Biochemist: What surface does this nanobody cover on its target, a flagellar protein from an unclassified Paenibacillus?

The target sequence is: MSMLKVANCPKCGKVFQKNMRNLCQPCQQACDNQYEQCHAYLLRHRTASTEEVSEAVNVPAAVIHGLIKENKLPVSYFAGLTFPCESCGSPIRQHKLCACCKSRLDSDIRELKEREAKDRERGSGFHVREGTRR

The starting nanobody is: QVQLVESGGGLVQAGDSLRLSCAASGRKIYFYYMGWFRQAPGKERERVASIDNYTGRTDYADSVKGRFTISRDNAKRTLYLQMNTLKPEDTAVYYCAAGWGFRYDYWGQGTQVTVSS

Structural biologist: It spans a lysine-bearing loop near the N-terminus, a central helical patch and a cysteine-rich loop carrying a glutamate. All structures and binding outcomes here are computed predictions, and none comes from an experiment. Residues are numbered sequentially, not by an antibody scheme.

Biochemist: The first step changes Ile29 to Leu in CDR1. What happens?

Structural biologist: It ranks higher and becomes the reference, the design that changes are built on and compared with. Either side chain only grazes the target's Glu86 and Ser87, so local contacts don't explain the gain. Elsewhere, binder Glu44 gains a hydrogen bond to the backbone of target Val15, and binder Arg57 gains one to target Asn58.

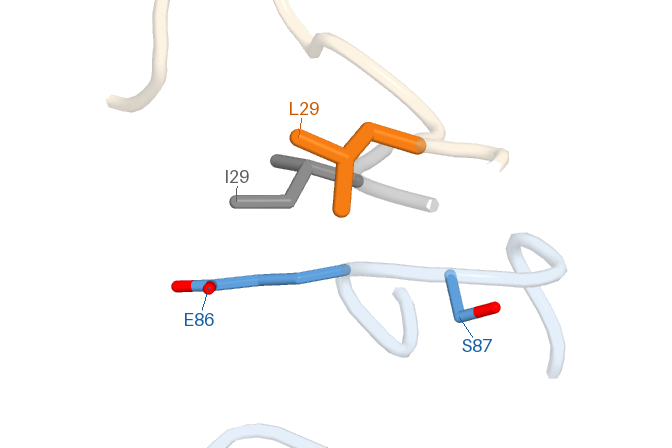
Ile29 to Leu, with the old side chain gray, the new one orange, and target residues Glu86 and Ser87 blue. These views use one predicted model apiece and draw its polar contacts as dashes; only those that persist from model to model count as bonds in the text.

Biochemist: What about Gly101 to Lys with Arg103 to Asn, in CDR3?

Structural biologist: Predicted binding is far weaker, so the reference stays. Gly101 lies lightly against target Ala62 and Gly66, while Arg103 contacts target Pro10 and hydrogen-bonds to the backbone of Arg21. The variant cannot be placed reliably. Crowding by lysine or loss of the arginine's bond could be responsible.

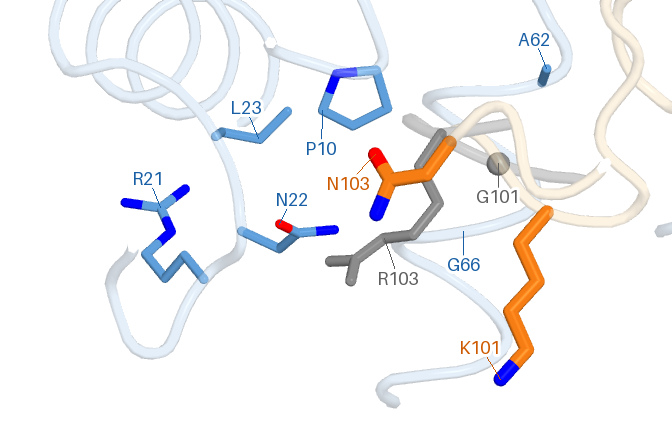
Gly101 to Lys and Arg103 to Asn, with target Pro10, Arg21, Ala62 and Gly66.

Biochemist: And Tyr104 to Glu, also in CDR3?

Structural biologist: That ranks far lower and is dropped. Tyr104 rests against target Lys11 and makes a backbone-to-backbone hydrogen bond with Pro10. Glutamate might seem a natural partner for lysine, but no dependable complex emerges. The ring probably supplies packing that a charge cannot replace.

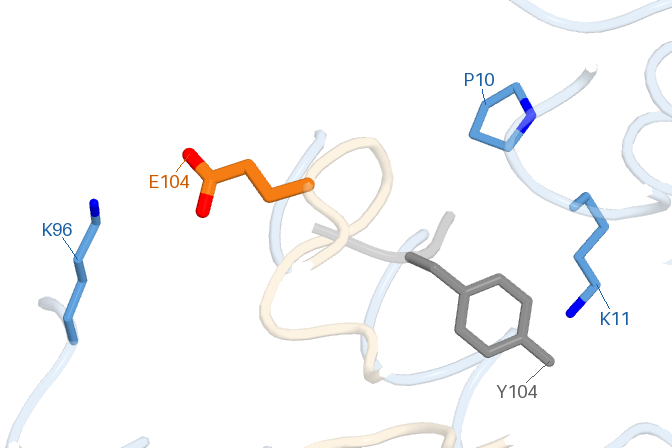
Tyr104 to Glu, laid onto the reference pose beside target Pro10 and Lys11.

Biochemist: How about changing Leu29 back to Ile, with Thr55 to Ile in CDR2?

Structural biologist: This is expected to be a much weaker binder, and neither change is kept. Leu29 skims target Glu86 and Ser87, Thr55 skims Ser54 and Ala61, and the variant's placement is uncertain. It differs from the starting design only at position 55, so suspicion falls on swapping that hydroxyl for hydrocarbon, though such light contacts explain little.

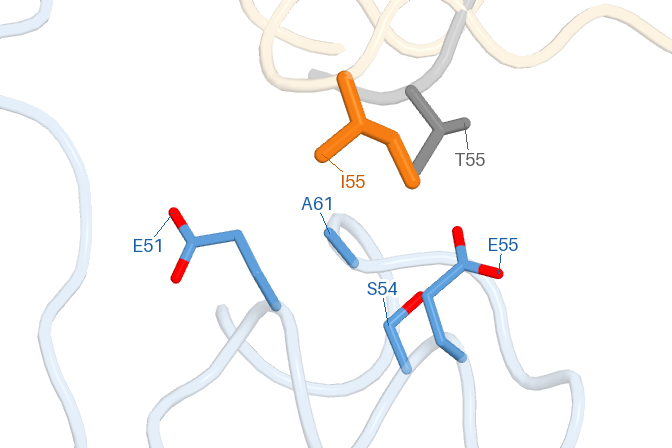
Thr55 to Ile, near target Ser54 and Ala61.

Biochemist: What comes of Trp100 to Arg with Arg103 to Thr, in CDR3?

Structural biologist: The pair is predicted to be beneficial and gives the new reference. Trp100 simply leans on target Glu86. Arg100 adds a salt bridge to it and a backbone hydrogen bond to target Lys69, despite that lysine's like charge. Thr103 gives up the bond to target Arg21 but touches Leu23 as well as Pro10. Binder Lys28 and Leu29 also settle against target Ser87 and Glu86. The salt bridge plausibly helps, but neither change is isolated.

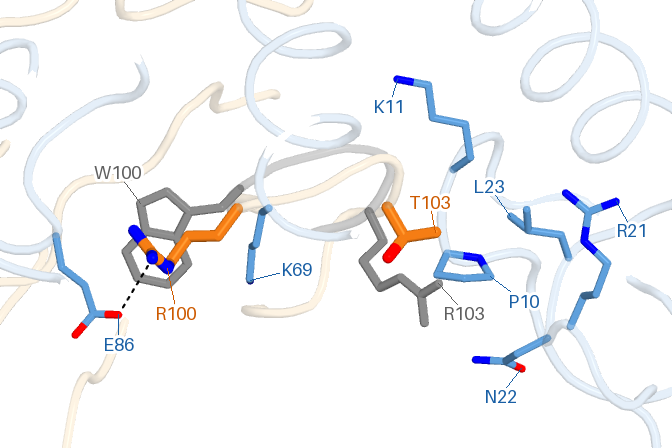
Trp100 to Arg and Arg103 to Thr, with target Pro10, Leu23, Lys69 and Glu86.

Biochemist: What does Asp52 to Glu do in CDR2?

Structural biologist: It makes predicted binding much weaker, so aspartate stays. Asp52 hydrogen-bonds to the backbone of target Ala61 and Ala62, whereas glutamate yields no trustworthy arrangement. The charge is the same, which suggests that one extra methylene spoils the reach to a backbone with little freedom to adjust.

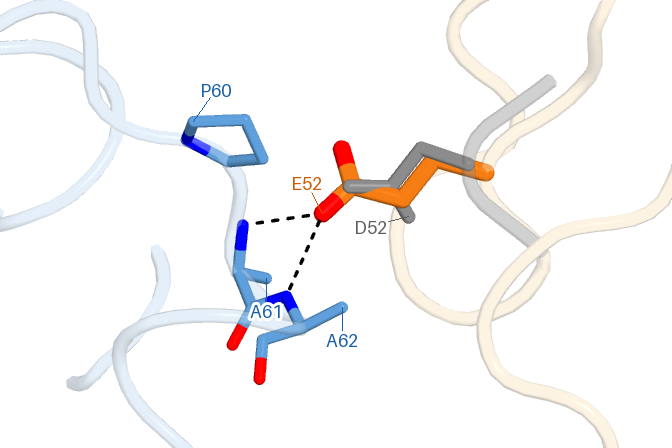
Asp52 to Glu, beside target Pro60, Ala61 and Ala62.

Biochemist: And Tyr54 to Phe in CDR2, together with Arg100 to Lys?

Structural biologist: That design ranks lower and is set aside. Phe54 still lies against target Glu51, Ala61 and His65, but lacks the hydroxyl that bonds to Glu51. Lys100 keeps the salt bridge with target Glu86 but loses the backbone bond to Lys69. Either missing hydrogen bond could matter.

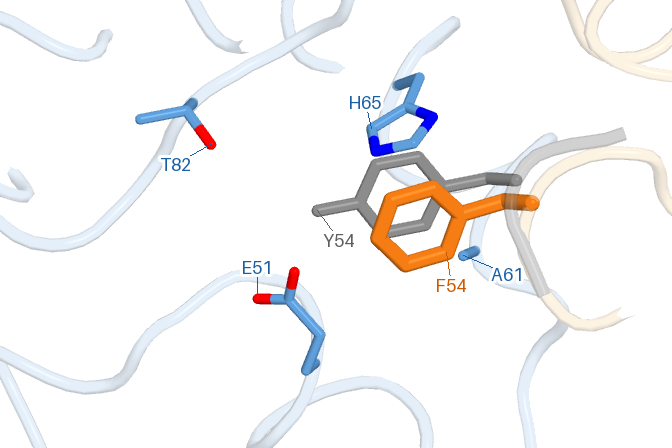
Tyr54 to Phe, with target Glu51, Ala61 and His65.

Biochemist: How does Gly101 to Leu fare?

Structural biologist: It is predicted to be strongly deleterious, and glycine remains. Gly101 only brushes target Gly66, yet with leucine the nanobody has no well-defined position. There may be no room for a side chain against this helix, or CDR3 may need a backbone shape that favors glycine.

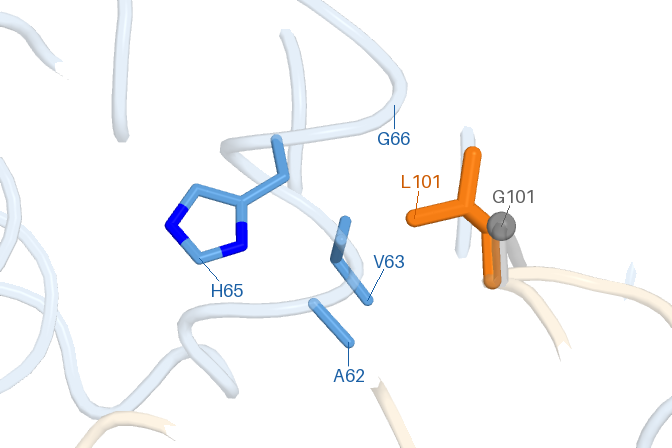
Gly101 to Leu, near target Ala62, Val63, His65 and Gly66.

Biochemist: Suppose the step is Tyr54 to Asn with Gly101 to Ile?

Structural biologist: It ranks far below the reference, which stands. No reliable contacts can be assigned. Asparagine is probably too small to copy tyrosine's fit against target Glu51, Ala61 and His65, but losing the glycine beside target Gly66 could be enough, as the leucine suggests.

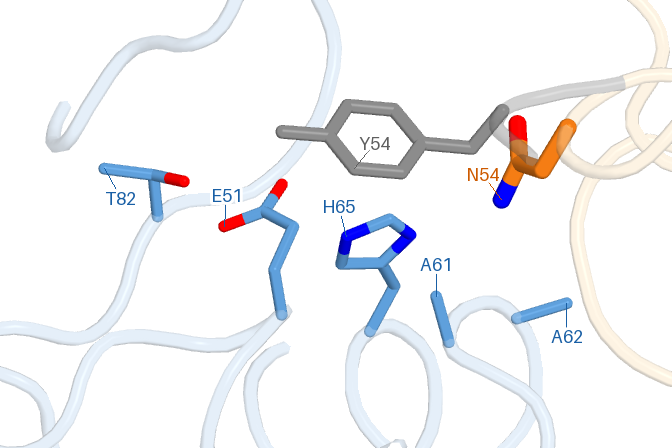
Tyr54 to Asn, with target Glu51, Ala61 and His65.

Biochemist: What about Tyr30 to Gln in CDR1?

Structural biologist: A much weaker binder is expected, so it is not adopted. Tyr30 lies across target Pro84, Cys88 and Gly89, and its backbone hydrogen-bonds to that of Glu86. Glutamine leaves the binding mode unresolved, perhaps because a flexible amide cannot cover this loop as a flat ring does.

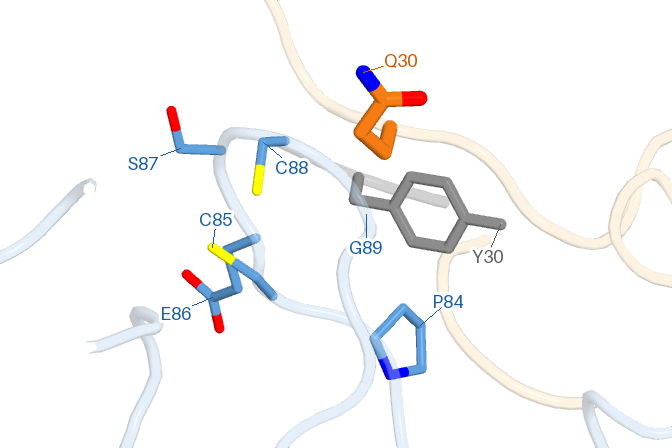
Tyr30 to Gln, beside the target loop from Pro84 to Gly89.

Biochemist: And Tyr30 to Asn?

Structural biologist: That also ranks far lower, and tyrosine is retained. Again there is no dependable placement. Both amide residues could in principle make the backbone bond to target Glu86, so I infer that the ring's packing holds that pairing in place.

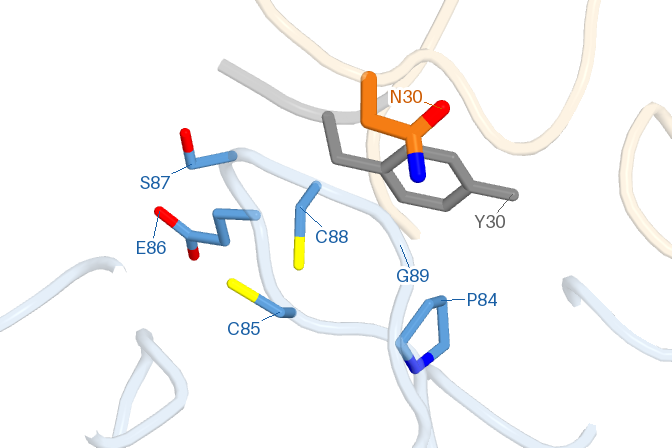
Tyr30 to Asn, with target Pro84, Glu86, Cys88 and Gly89.

Biochemist: What follows from Tyr32 to Leu in CDR1 with Phe102 to Tyr in CDR3?

Structural biologist: Together they are predicted to be neutral, leaving the reference unchanged. Leu32 meets target Ala62, His65 and Pro84, as tyrosine does. Tyr102 keeps contact with target Lys11 and Leu23 and adds hydrogen bonds to the backbone of Cys27 and Cys31. Some contacts disappear elsewhere, including binder Arg100's bond to target Lys69, so gains and losses may cancel.

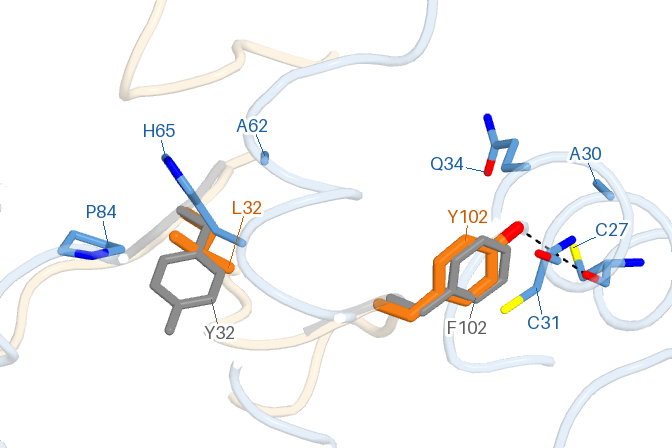
Tyr32 to Leu and Phe102 to Tyr, with target Cys27, Cys31, Ala62, His65 and Pro84.

Biochemist: How does Tyr104 to Arg compare?

Structural biologist: Predicted binding is far weaker, and Tyr104 stays. The tyrosine sits on target Pro10 and Lys11 and bonds to the Pro10 backbone, while the arginine variant has no clear position. Repulsion by Lys11 is possible, but glutamate fares badly too, so losing the ring is the simpler explanation.

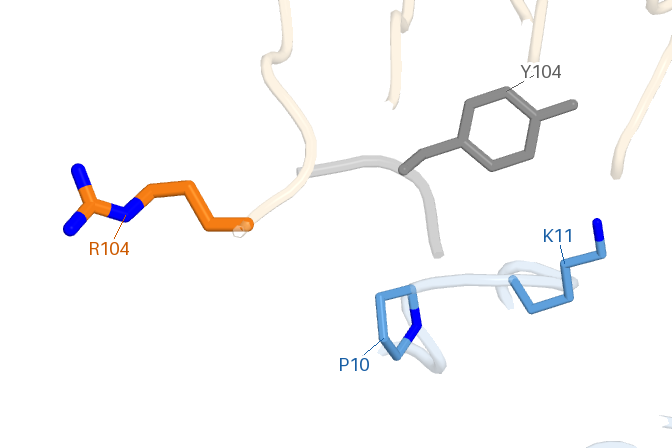
Tyr104 to Arg, laid onto the reference pose beside target Pro10 and Lys11.

Biochemist: What about Tyr54 to Trp with Phe102 to Tyr?

Structural biologist: This is expected to be a stronger binder and becomes the reference. Trp54 preserves the hydrogen bond to target Glu51 and the old packing, and its larger ring also reaches Phe83, Pro84 and Pro91. Tyr102 keeps its backbone bond to target Lys11, while its packing shifts from Lys11, Leu23, Cys27 and Cys31 to Cys31 and Val63. This step cannot divide the credit.

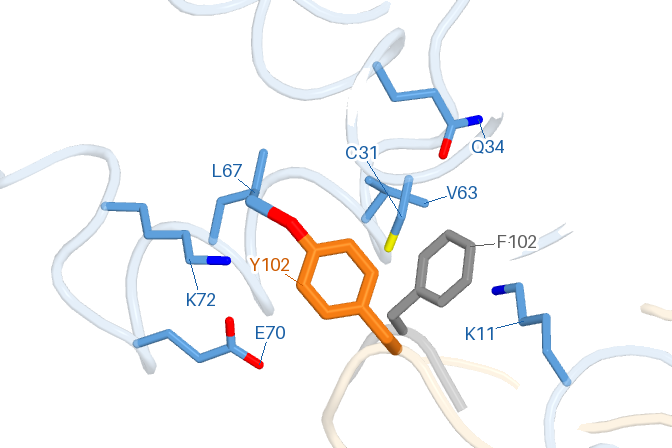
Phe102 to Tyr, with target Lys11, Cys31 and Val63.

Biochemist: And Tyr33 to Glu in CDR1?

Structural biologist: Predicted binding is stronger, and the change joins the reference. Tyr33 rests on target Ala62, whereas Glu33 forms a salt bridge with target Lys11. Pairing that charge appears to be worth more than the ring's limited contact, unlike the same swap at binder position 104.

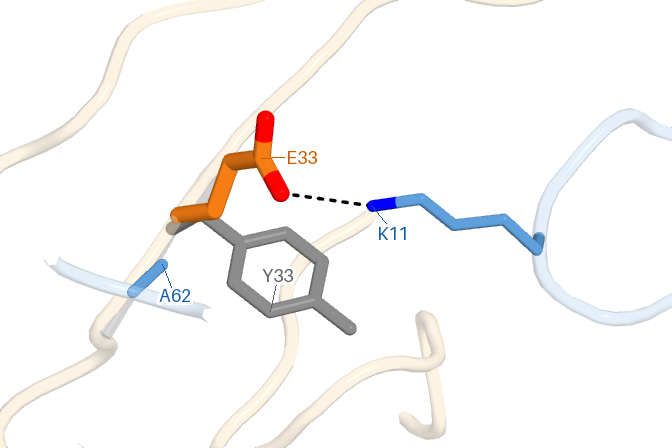
Tyr33 to Glu, with target Lys11 and Ala62.

Biochemist: What if the change is Trp54 back to Tyr?

Structural biologist: It ranks about the same, so the reference keeps tryptophan. Tyrosine loses contact with target Pro84 and Pro91 but still bonds to Glu51 and covers Ala61 and His65. The extra reach therefore seems dispensable. That hints at a role for Tyr102 in the earlier gain, although Glu33 now makes the background different.

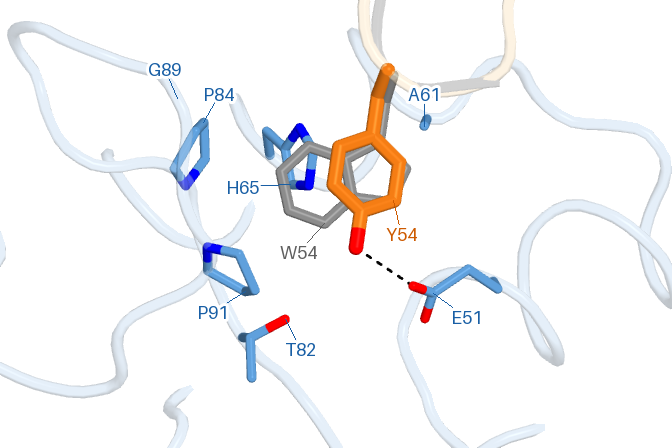
Trp54 to Tyr, with target Glu51, Ala61, His65, Pro84 and Pro91.

Biochemist: How about Leu29 to Phe with Thr103 to Glu?

Structural biologist: The combination is predicted to be deleterious and is discarded. Leu29 sits against target Glu86, which Phe29 only grazes. Glu103 keeps threonine's contact with target Pro10 but trades Leu23 for Lys11, without forming a salt bridge. Either loss of packing could account for the result.

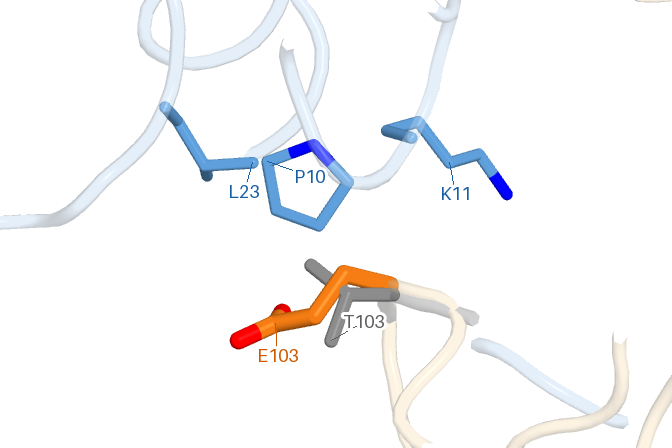
Thr103 to Glu, with target Pro10, Lys11 and Leu23.

Biochemist: Which design comes out best overall?

Structural biologist: The one carrying Ile29 to Leu, Tyr33 to Glu, Tyr54 to Trp, Trp100 to Arg, Phe102 to Tyr and Arg103 to Thr. It ranks far higher than the start, and its interface is predicted with confidence.

Its sequence is: QVQLVESGGGLVQAGDSLRLSCAASGRKLYFYEMGWFRQAPGKERERVASIDNWTGRTDYADSVKGRFTISRDNAKRTLYLQMNTLKPEDTAVYYCAAGRGYTYDYWGQGTQVTVSS

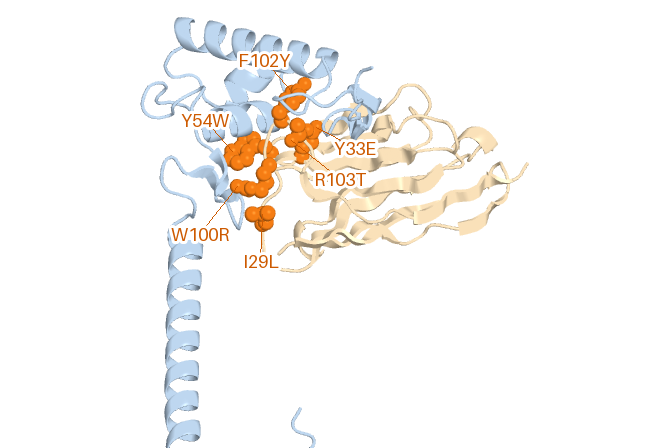
The final complex, with the target pale blue, the binder pale orange and side chains that differ from the start as orange spheres.

Biochemist: So what does this target want from a binder?

Structural biologist: The predictions favor aromatic rings on both target loops: binder Tyr30 across Pro84, Cys88 and Gly89, and binder Tyr104 at Pro10 and Lys11, each with a backbone hydrogen bond. Against the helical patch, they favor the binder's short Asp52, an unsubstituted Gly101, and a ring at 54, tryptophan or tyrosine, that can donate a hydrogen bond to target Glu51.

They also favor well-placed charges, with binder Glu33 facing target Lys11 and binder Arg100 facing target Glu86. The binder's Leu29, Tyr102 and Thr103 add packing, though the evidence at 100, 102 and 103 comes only from paired changes.

They argue against lengthening Asp52, adding bulk at 101, or replacing Tyr30 with an amide or Tyr104 with a charge, and more tentatively against isoleucine at 55.